The surface this minibinder covers spans helices, strands and loops, and mixes nonpolar and charged side chains. It belongs to a polyketide cyclase/dehydrase/lipid transport protein from Actinomycetes. All structures and outcomes here come from computation, with no affinity measured.

Target sequence: MTRDSRHISVTIERPAADVYTYAADPSNLPQWAAGLANSAVEFDDGEWVAESPMGRVRVSFARRNDFGVLDHTVTLPSGESVFNPLRVISYGDSCEVVFTVRRRPSMTEAEFDSDADAVSRDLASLKRRCEAH

Starting binder, 92 residues: HRMTRREYWRRKLEEAEKRLEALIEALRNGGGFMRFSQIIPVLEAILSVLSNYVNTERVAYAYSKARETGDPEESIRIVLARVRYVKRLLEQ

Modelled complex:
């Protein structure tokens, strides 16, 4: 079993608190998280629910905090879940946003590259969204 | 009045077809919440359902080859083509 991680990052030219507030609001997910662009996000029993091509997907975020932690678990209709570390790190009047992609035991290098590319696109979209006025 | 088993499975295949078509569109605009690794279990579950009606050995082989290249759209299209084939067999 190979345990690899890639830390995909972007610099956003906005204060960390502003980026955190925007990204921590799951109702904003359709604006920057591709694959959810045409989905409504609803709150149900302590979790955020999105209708996706994979079915009903549940997202549970870390409790609101002052440390930039946006770690979240995505639960698929099958009951299988994926934990995504996501951090907003202060950098002066800007911030760095880091999403950690983990390679599963069965993933090929090409599949892992595909996952990393998908995350990179979402972070680029988050940057554009936060930097627009 | 109960739905026949044929009608039930035909409806399941229609649902699978629509889901696969939506996945292709989502992947063209996709990102961290729609990653290839998260789609694999969905595709494999659909292949498992198809094995109740047709031999899936050749499709499973083609699917595994597409996975080796890390091409999520091709992987979906292979499964979609087979869903459409079985759906046509059930239409009469």
């Amino acid at each position: 079993m190979t345990r690899d991680s890639r830390h995909i990052s972007v610099t956003i030219e906005r204060p960390a608190a502003d980026v955190y507030t925007y990204a921590a609001d799951p109702s904003n997910l359709p604006q920057w998280a591709a694959g959810l662009a045409n989905s409504a996000v609803e709150f149900d029993d302590g979790e955020w629910v999105a209708e996706s091509p994979m079915g009903r997907v549940r997202v549970s975020f870390a409790r609101r905090n002052d440390f930039g932690v946006l770690d979240h678990t995505v639960t698929l209709p099958s009951g299988e879940s994926v934990f995504n570390p996501l951090r907003v790190i202060s950098y002066g009047d800007s911030c760095e946003v880091v999403f950690t992609v983990r390679r599963r035991p069965s993933m090929t290098e090409a599949e892992f590259d595909s996952d990393a590319d998908a995350v990179s696109r979402d972070l680029a979209s988050l940057k554009r969204r936060c930097e627009a006025h | 009045h109960r739905m026949t088993r044929r009608e039930y499975w035909r409806r399941k295949l229609e649902e699978a077809e629509k889901r696969l078509e939506a996945l292709i569109e989502a992947l063209r605009n996709g990102g961290g919440f729609m990653r290839f690794s998260q789609i694999i279990p969905v595709l494999e579950a659909i292949l498992s359902v198809l094995s109740n009606y047709v031999n899936t050995e050749r499709v499973a082989y083609a699917y595994s080859k597409a996975r080796e290249t890390g091409d999520p759209e091709e992987s979906i299209r292979i499964v979609l083509a087979r869903v459409r084939y079985v759906k046509r067999l059930l239409e009469q």

Substitutions are always in the binder, and each variant is built on and compared with the current lead, initially the starting design.

Problem: M34 lies in a loop against target G35, P53 and M54. F36, in helix 2, packs on target E111 and hydrogen-bonds through its backbone to D115. S64 makes no steady contact. What does M34L/F36A/S64K do?

Solution: It is predicted to strengthen binding and becomes the current lead. L34 keeps only target G35, K64 stays clear, and A36 retains both contacts, suggesting the ring is unnecessary. Binder R67 and G70 gain hydrogen bonds to target S106 and S114. No single substitution can be credited.

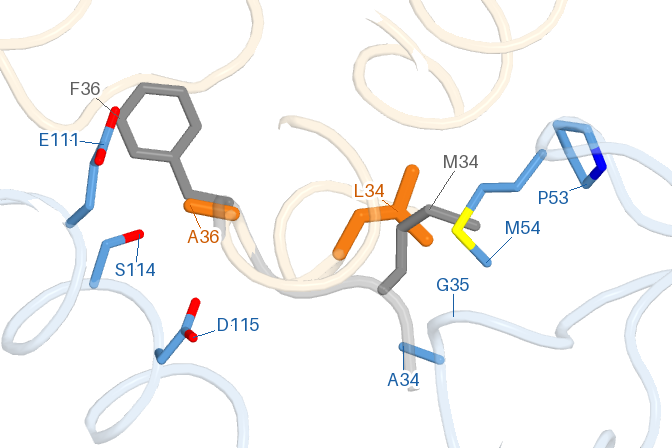
M34L/F36A near target G35, P53, M54, E111 and D115, with old side chains gray, new ones orange and target residues blue. Here and below, any dashes link polar atoms that lie close in one sampled model; the discussion ignores those that don't recur across predictions.

Problem: Loop residue F33 now only grazes target D122. How does F33H fare?

Solution: Predicted binding strengthens, and H33 is carried forward. It packs on target R121 and hydrogen-bonds to D122, while binder R35 forms a salt bridge with target D115. A polar ring probably suits these charged neighbors better than phenylalanine, whose ring cannot form a conventional hydrogen bond.

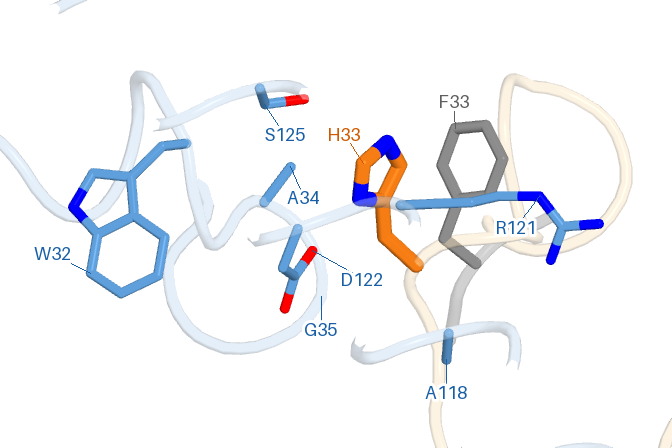
F33H with target A118, R121 and D122.

Problem: R19, in helix 1, hydrogen-bonds to the backbone of target P53 and rests on M54 and G55. R67, in helix 3, bonds to target S106 and T108 and forms a salt bridge with E111. What follows from R19N/R67T?

Solution: The pair is predicted to weaken binding. The bonds to target P53 and S106 disappear along with the salt bridge, probably because the shorter, neutral side chains lack arginine's reach and charge.

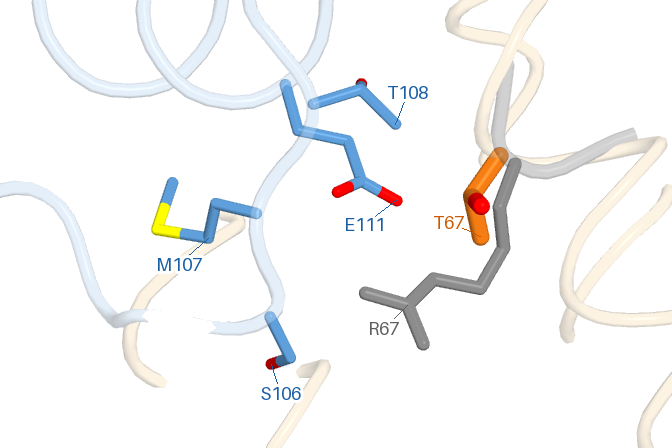
R67T with target S106, T108 and E111.

Problem: A36 sits against target E111 and D115, while E68 brushes T108 and A110. What is the effect of A36D/E68Y?

Solution: Predicted binding weakens greatly, and no reliable bound arrangement emerges. Repulsion between the new aspartate and the two target acids is plausible, though the tyrosine may contribute.

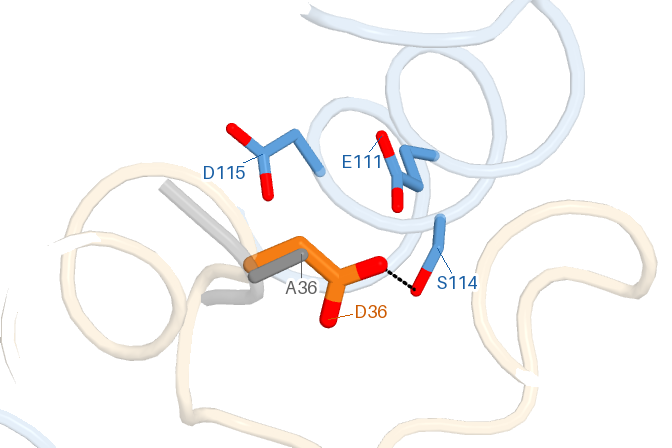
A36D with target E111, S114 and D115.

Problem: R19 and L23 both contact target P53 and M54, and the backbone of loop residue G32 bonds to target R121. What happens with R19Y/L23F/G32W?

Solution: This variant is predicted to weaken binding sharply. The binder shifts: Y19 lies on target S52 and P53, F23 grazes N38, and the tryptophan meets A34 and N38. Three large rings may not fit the original arrangement.

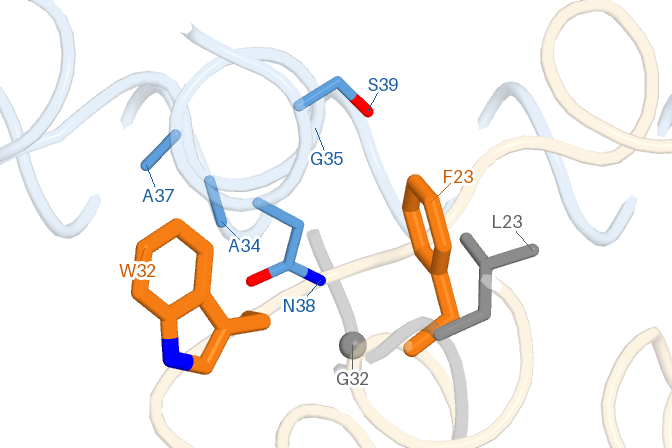
G32W and L23F near target A34 and N38, with the old binder overlaid on the new pose.

Problem: G32 meets target R121 through its backbone alone. What does G32Y do?

Solution: Modelled binding weakens. The tyrosine packs widely, including on target H72, N84, F99 and V119, but binder R35 loses its salt bridge, R19 its bond to target P53, and H33 its packing on R121. Accommodating the ring seems to cost more than it gains.

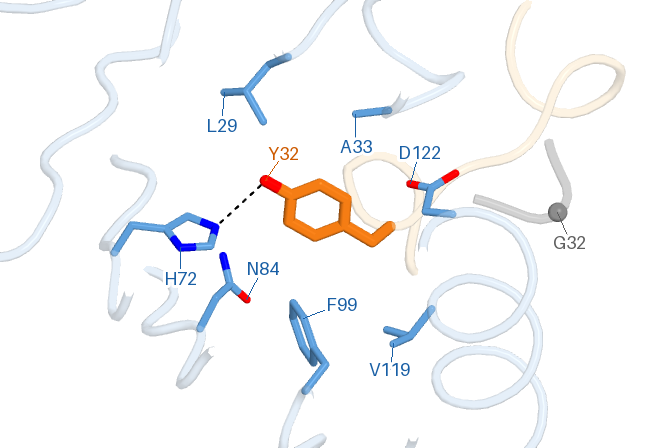
G32Y near target H72, N84, F99 and V119, with the old binder overlaid on the new pose.

Problem: L34 rests on target G35 and P53. Its neighbor R35 bonds to target N84, packs on V119 and pairs with D115, while P72, in helix 4, skims S114. How does L34Q/R35Y/P72A compare?

Solution: A large weakening of binding is predicted. Q34 makes only glancing contacts and A72 no steady ones. Y35 trades the N84 bond and salt bridge for a bond to target D122, which binder H33 loses. Removing the positive charge is a likely contributor.

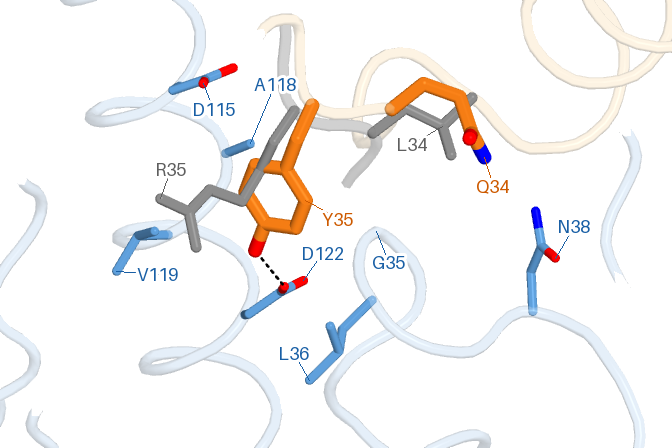
R35Y and L34Q with target G35, D115, V119 and D122.

Problem: E68, in helix 3, lightly touches target T108 and A110. What comes of E68H?

Solution: Predicted binding is essentially unchanged, and the current lead stays. H68 packs on target T108, but this peripheral contact apparently adds little.

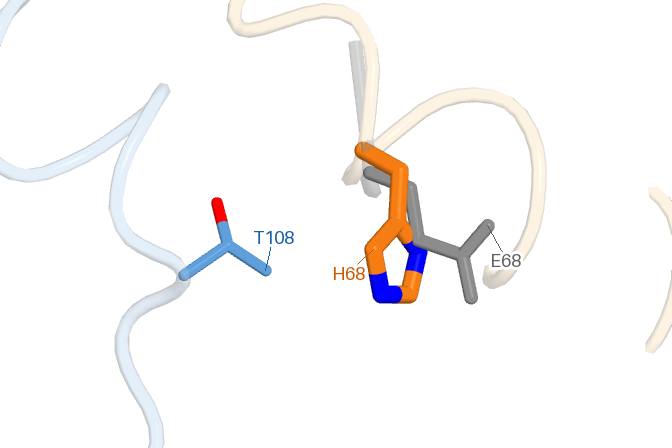
E68H beside target T108.

Problem: Loop residue G70 grazes target A110, E111 and S114. What does G70D change?

Solution: It is predicted to weaken binding greatly. D70 barely reaches target A110, and binder R67 loses its backbone bond to T108. The loop may need glycine's small size or flexibility, and an acid near target E111 could add repulsion.

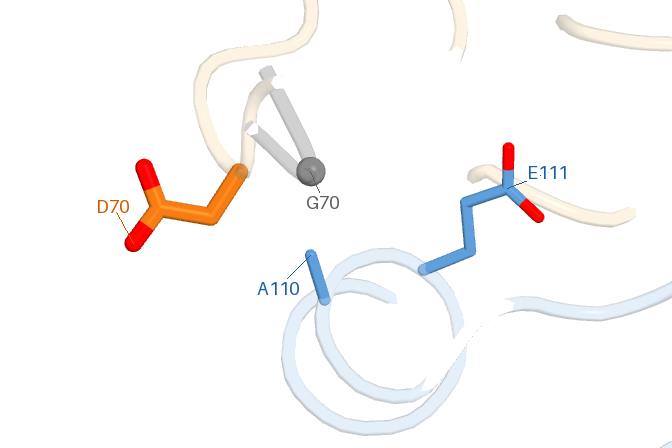
G70D with target A110 and E111.

Problem: L34 packs on target G35 and P53, E68 brushes T108 and A110, and P72 skims S114. What about L34Q/E68I/P72K?

Solution: Binding is expected to weaken. Q34 and I68 keep similar contacts, and K72 bonds to target S114. However, binder R19 loses its bond to target P53 and R35 its salt bridge, which may outweigh that gain.

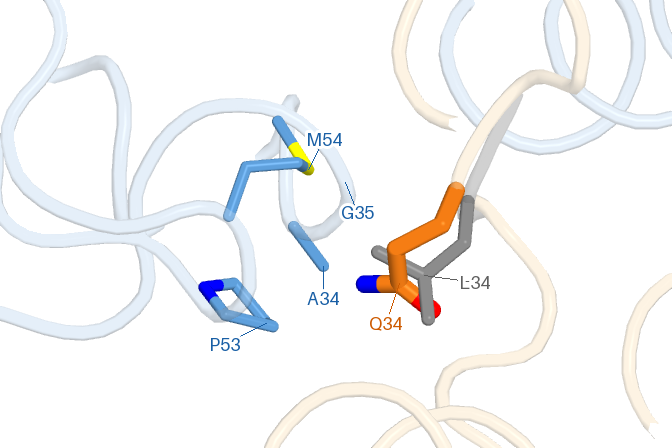
L34Q with target G35, P53 and M54.

Problem: H33 bonds to target D122, while R35 and R67 form salt bridges with D115 and E111. How does H33Q/R35A/R67L perform?

Solution: Predicted binding is far weaker, with no dependable placement of the binder. Changing three partners of target acids at once probably removes too much anchoring, though their shares cannot be separated.

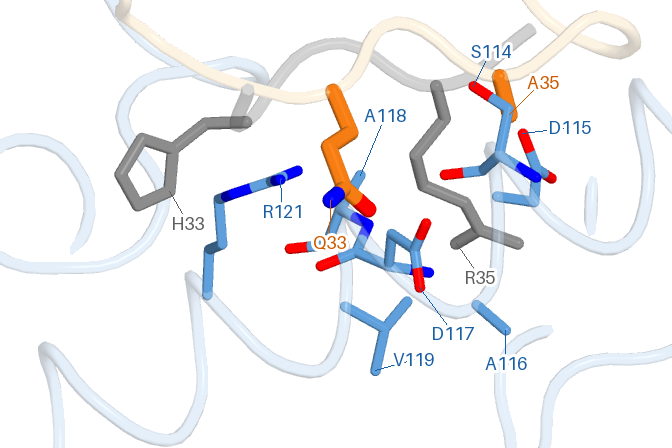
R35A and H33Q near target D115 and R121, with the variant overlaid on the earlier pose.

Problem: In helix 2, S37 packs on target M107 and bonds to D115 through both backbone and side chain, while P41 lies on L76 and E80. G70 grazes target A110, E111 and S114. What does S37R/P41K/G70M do?

Solution: It is predicted to weaken binding severely, leaving the bound arrangement uncertain. Long side chains replace three compact residues, so crowding is a reasonable guess.

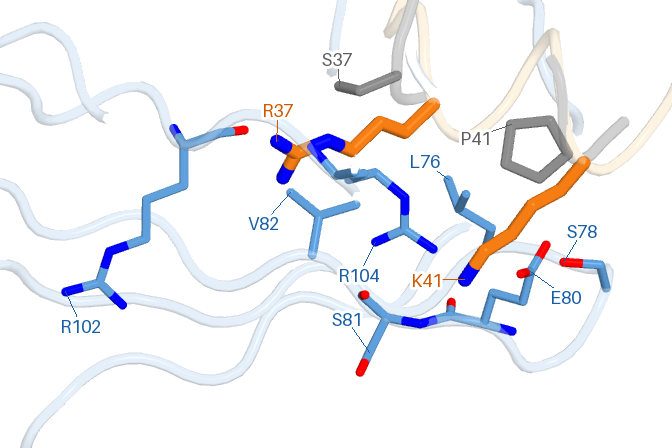
S37R and P41K near target L76, E80 and R104, with the variant overlaid on the earlier pose.

Problem: A22, in helix 1, barely meets target P53, and G70 sits lightly against A110, E111 and S114. What results from A22G/G70A?

Solution: Modelled binding weakens sharply. G22 has no steady contact, A70 grazes target A110 and S114, and binder R67 loses its bond to T108, as with G70D. Even a methyl group may disturb this loop, although glycine at 22 could also destabilize helix 1.

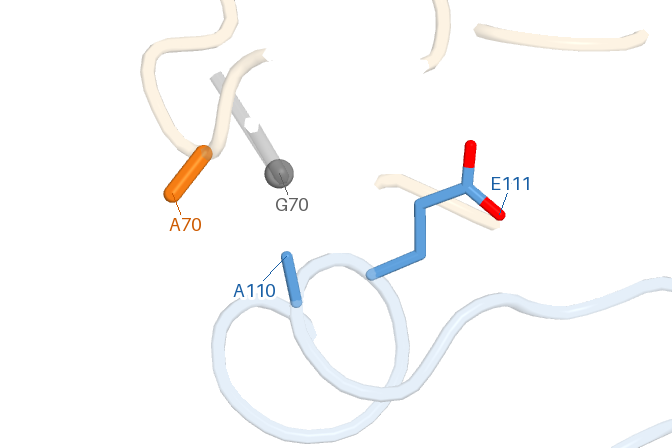
G70A with target A110 and E111.

Problem: In helix 2, Q38 packs on target M54 and L76, and V42 on M54. How does Q38L/V42T fare?

Solution: The pair is predicted to strengthen binding and becomes the current lead. L38 adds target V74 and V82 to its contacts, while T42 only brushes M54 and L76. Leucine plausibly suits this nonpolar patch better than an amide, though neither substitution is tested alone.

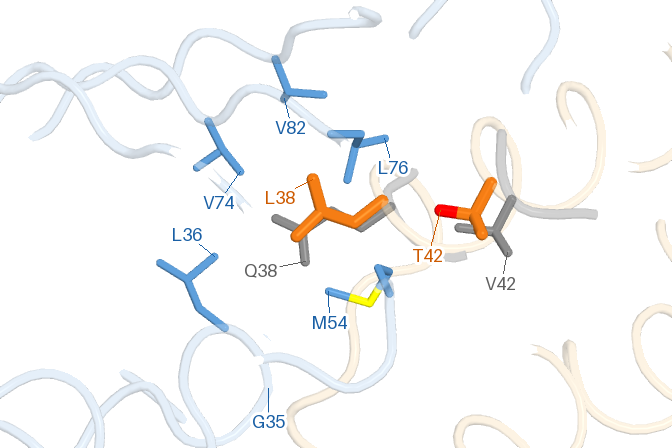
Q38L/V42T with target M54, V74, L76 and V82.

Problem: The backbone of G32 still bonds to target R121. What is the effect of G32D?

Solution: Predicted binding weakens. D32 keeps that bond and adds a salt bridge with R121, but binder L38 loses target L76, and R67 its bond to T108. The new charge pair apparently fails to repay these losses.

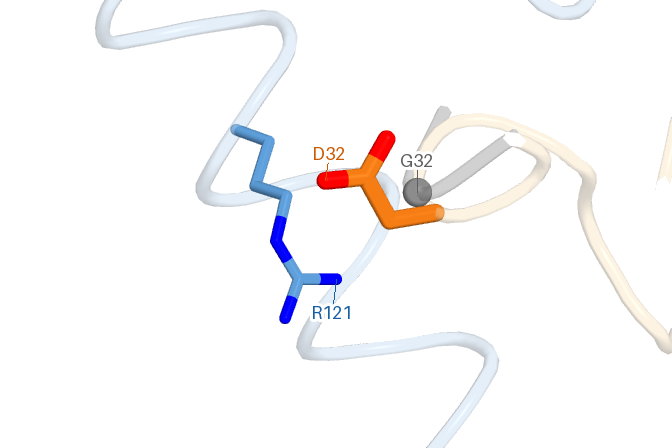
G32D beside target R121.

Problem: Neither E44, in helix 2, nor Y63, in helix 3, steadily contacts the target. What happens with E44K/Y63A?

Solution: This variant is predicted to weaken binding. Both positions remain clear of the target, though binder R67 loses its bond to T108. Direct contacts do not explain the result, and an effect on the binder's fold is possible.

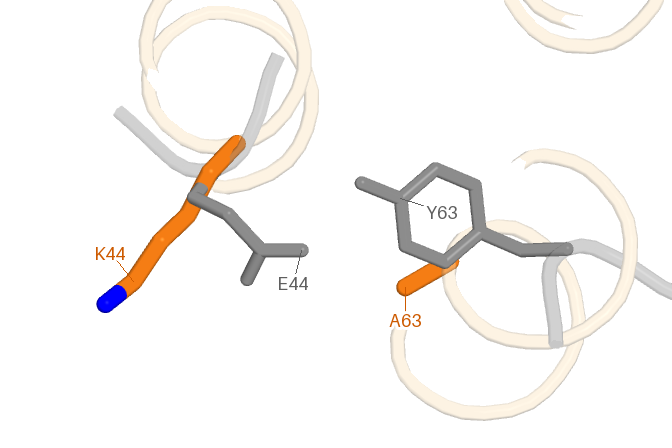
E44K/Y63A, with no target residue near enough to draw.

Problem: R19 and L23 cover target P53 and M54, while A36 sits against E111 and D115. How does R19M/L23F/A36K compare?

Solution: Binding is predicted to be much weaker. M19 moves to target P77, F23 keeps only M54, and K36 retains the backbone bond to D115 but forms no salt bridge. Binder L38 also loses target V74, suggesting a broadly disturbed fit.

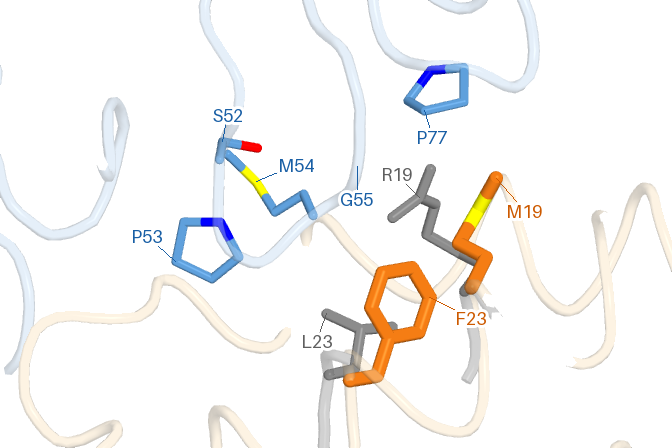
R19M and L23F with target P53, M54 and P77.

Problem: Loop residue G31 has no steady contact, and G32 bonds to target R121. What does G31K/G32V do?

Solution: Modelled binding weakens. K31 finds no partner, V32 gives up R121 to graze target A34 and A37, and binder R19 loses its bond to P53. Replacing both glycines may restrict the loop.

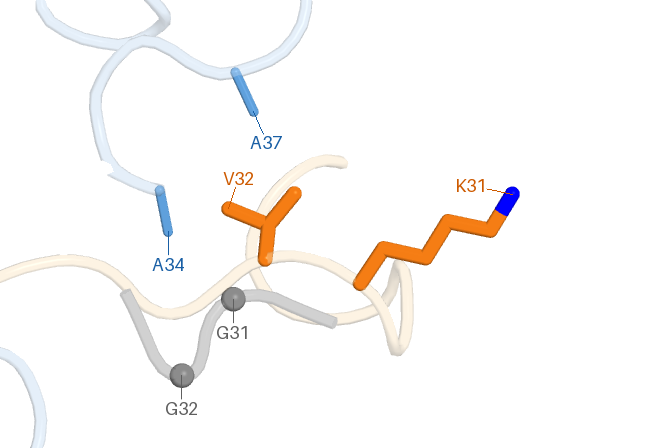
G32V and G31K near target A34 and A37, with the old binder overlaid on the new pose.

Problem: H1, at the binder's N-terminus, has no steady contact, while G32 bonds to target R121. What comes of H1N/G32V?

Solution: Predicted binding stays about the same, so the current lead remains. N1 stays clear, V32 packs on target A34, and binder H33 gains A118. Valine thus seems tolerable at 32, which casts suspicion on G31K, alone or in combination, in the previous variant.

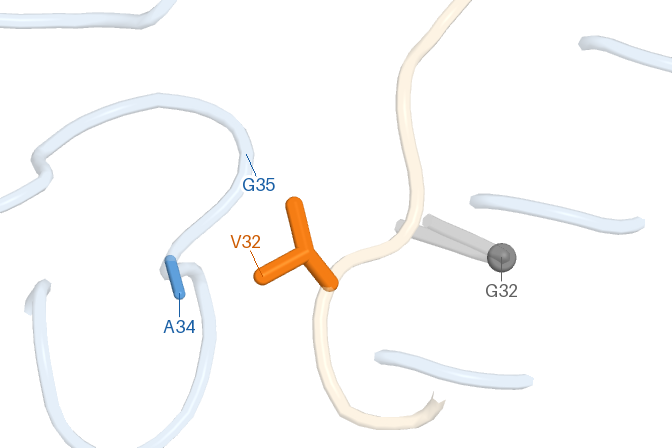
G32V near target A34 and G35, with the old binder overlaid on the new pose.

The best design carries F33H/M34L/F36A/Q38L/V42T/S64K. It is predicted to bind far more strongly than the start, with a confidently modelled interface.

Final sequence: HRMTRREYWRRKLEEAEKRLEALIEALRNGGGHLRASLIIPTLEAILSVLSNYVNTERVAYAYKKARETGDPEESIRIVLARVRYVKRLLEQ

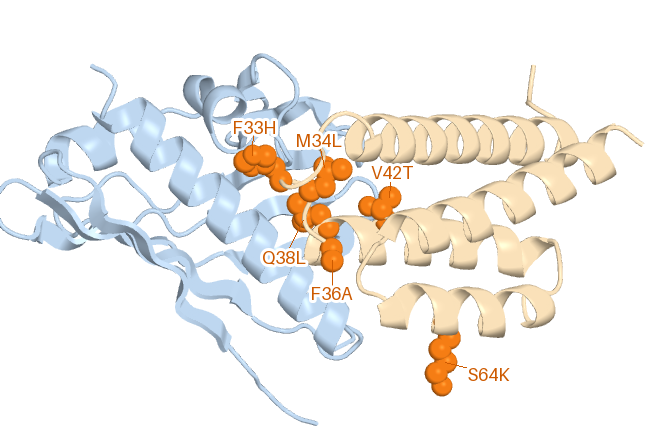
The whole final complex, with the target pale blue, the binder pale orange and side chains that differ from the start as orange spheres.

The predictions favor a binder that meets the target's acids with positive charges and hydrogen-bond donors: R67 for target E111, R35 and S37 for D115, and H33 for D122. Compact alanine at binder position 36 leaves the backbone bonded to target D115. They also favor nonpolar packing, with binder L38 on target M54, V74, L76 and V82, and P41 on L76. Binder L23, A26 and L34 cover target P53, while R19 bonds to its backbone. Several of these preferences rest on combined substitutions.

The predictions argue against replacing those three arginines or G70, putting charge at binder position 36, lengthening 37 and 41, or placing an aromatic ring or aspartate at 32. A new contact appears worth little when it disrupts established ones.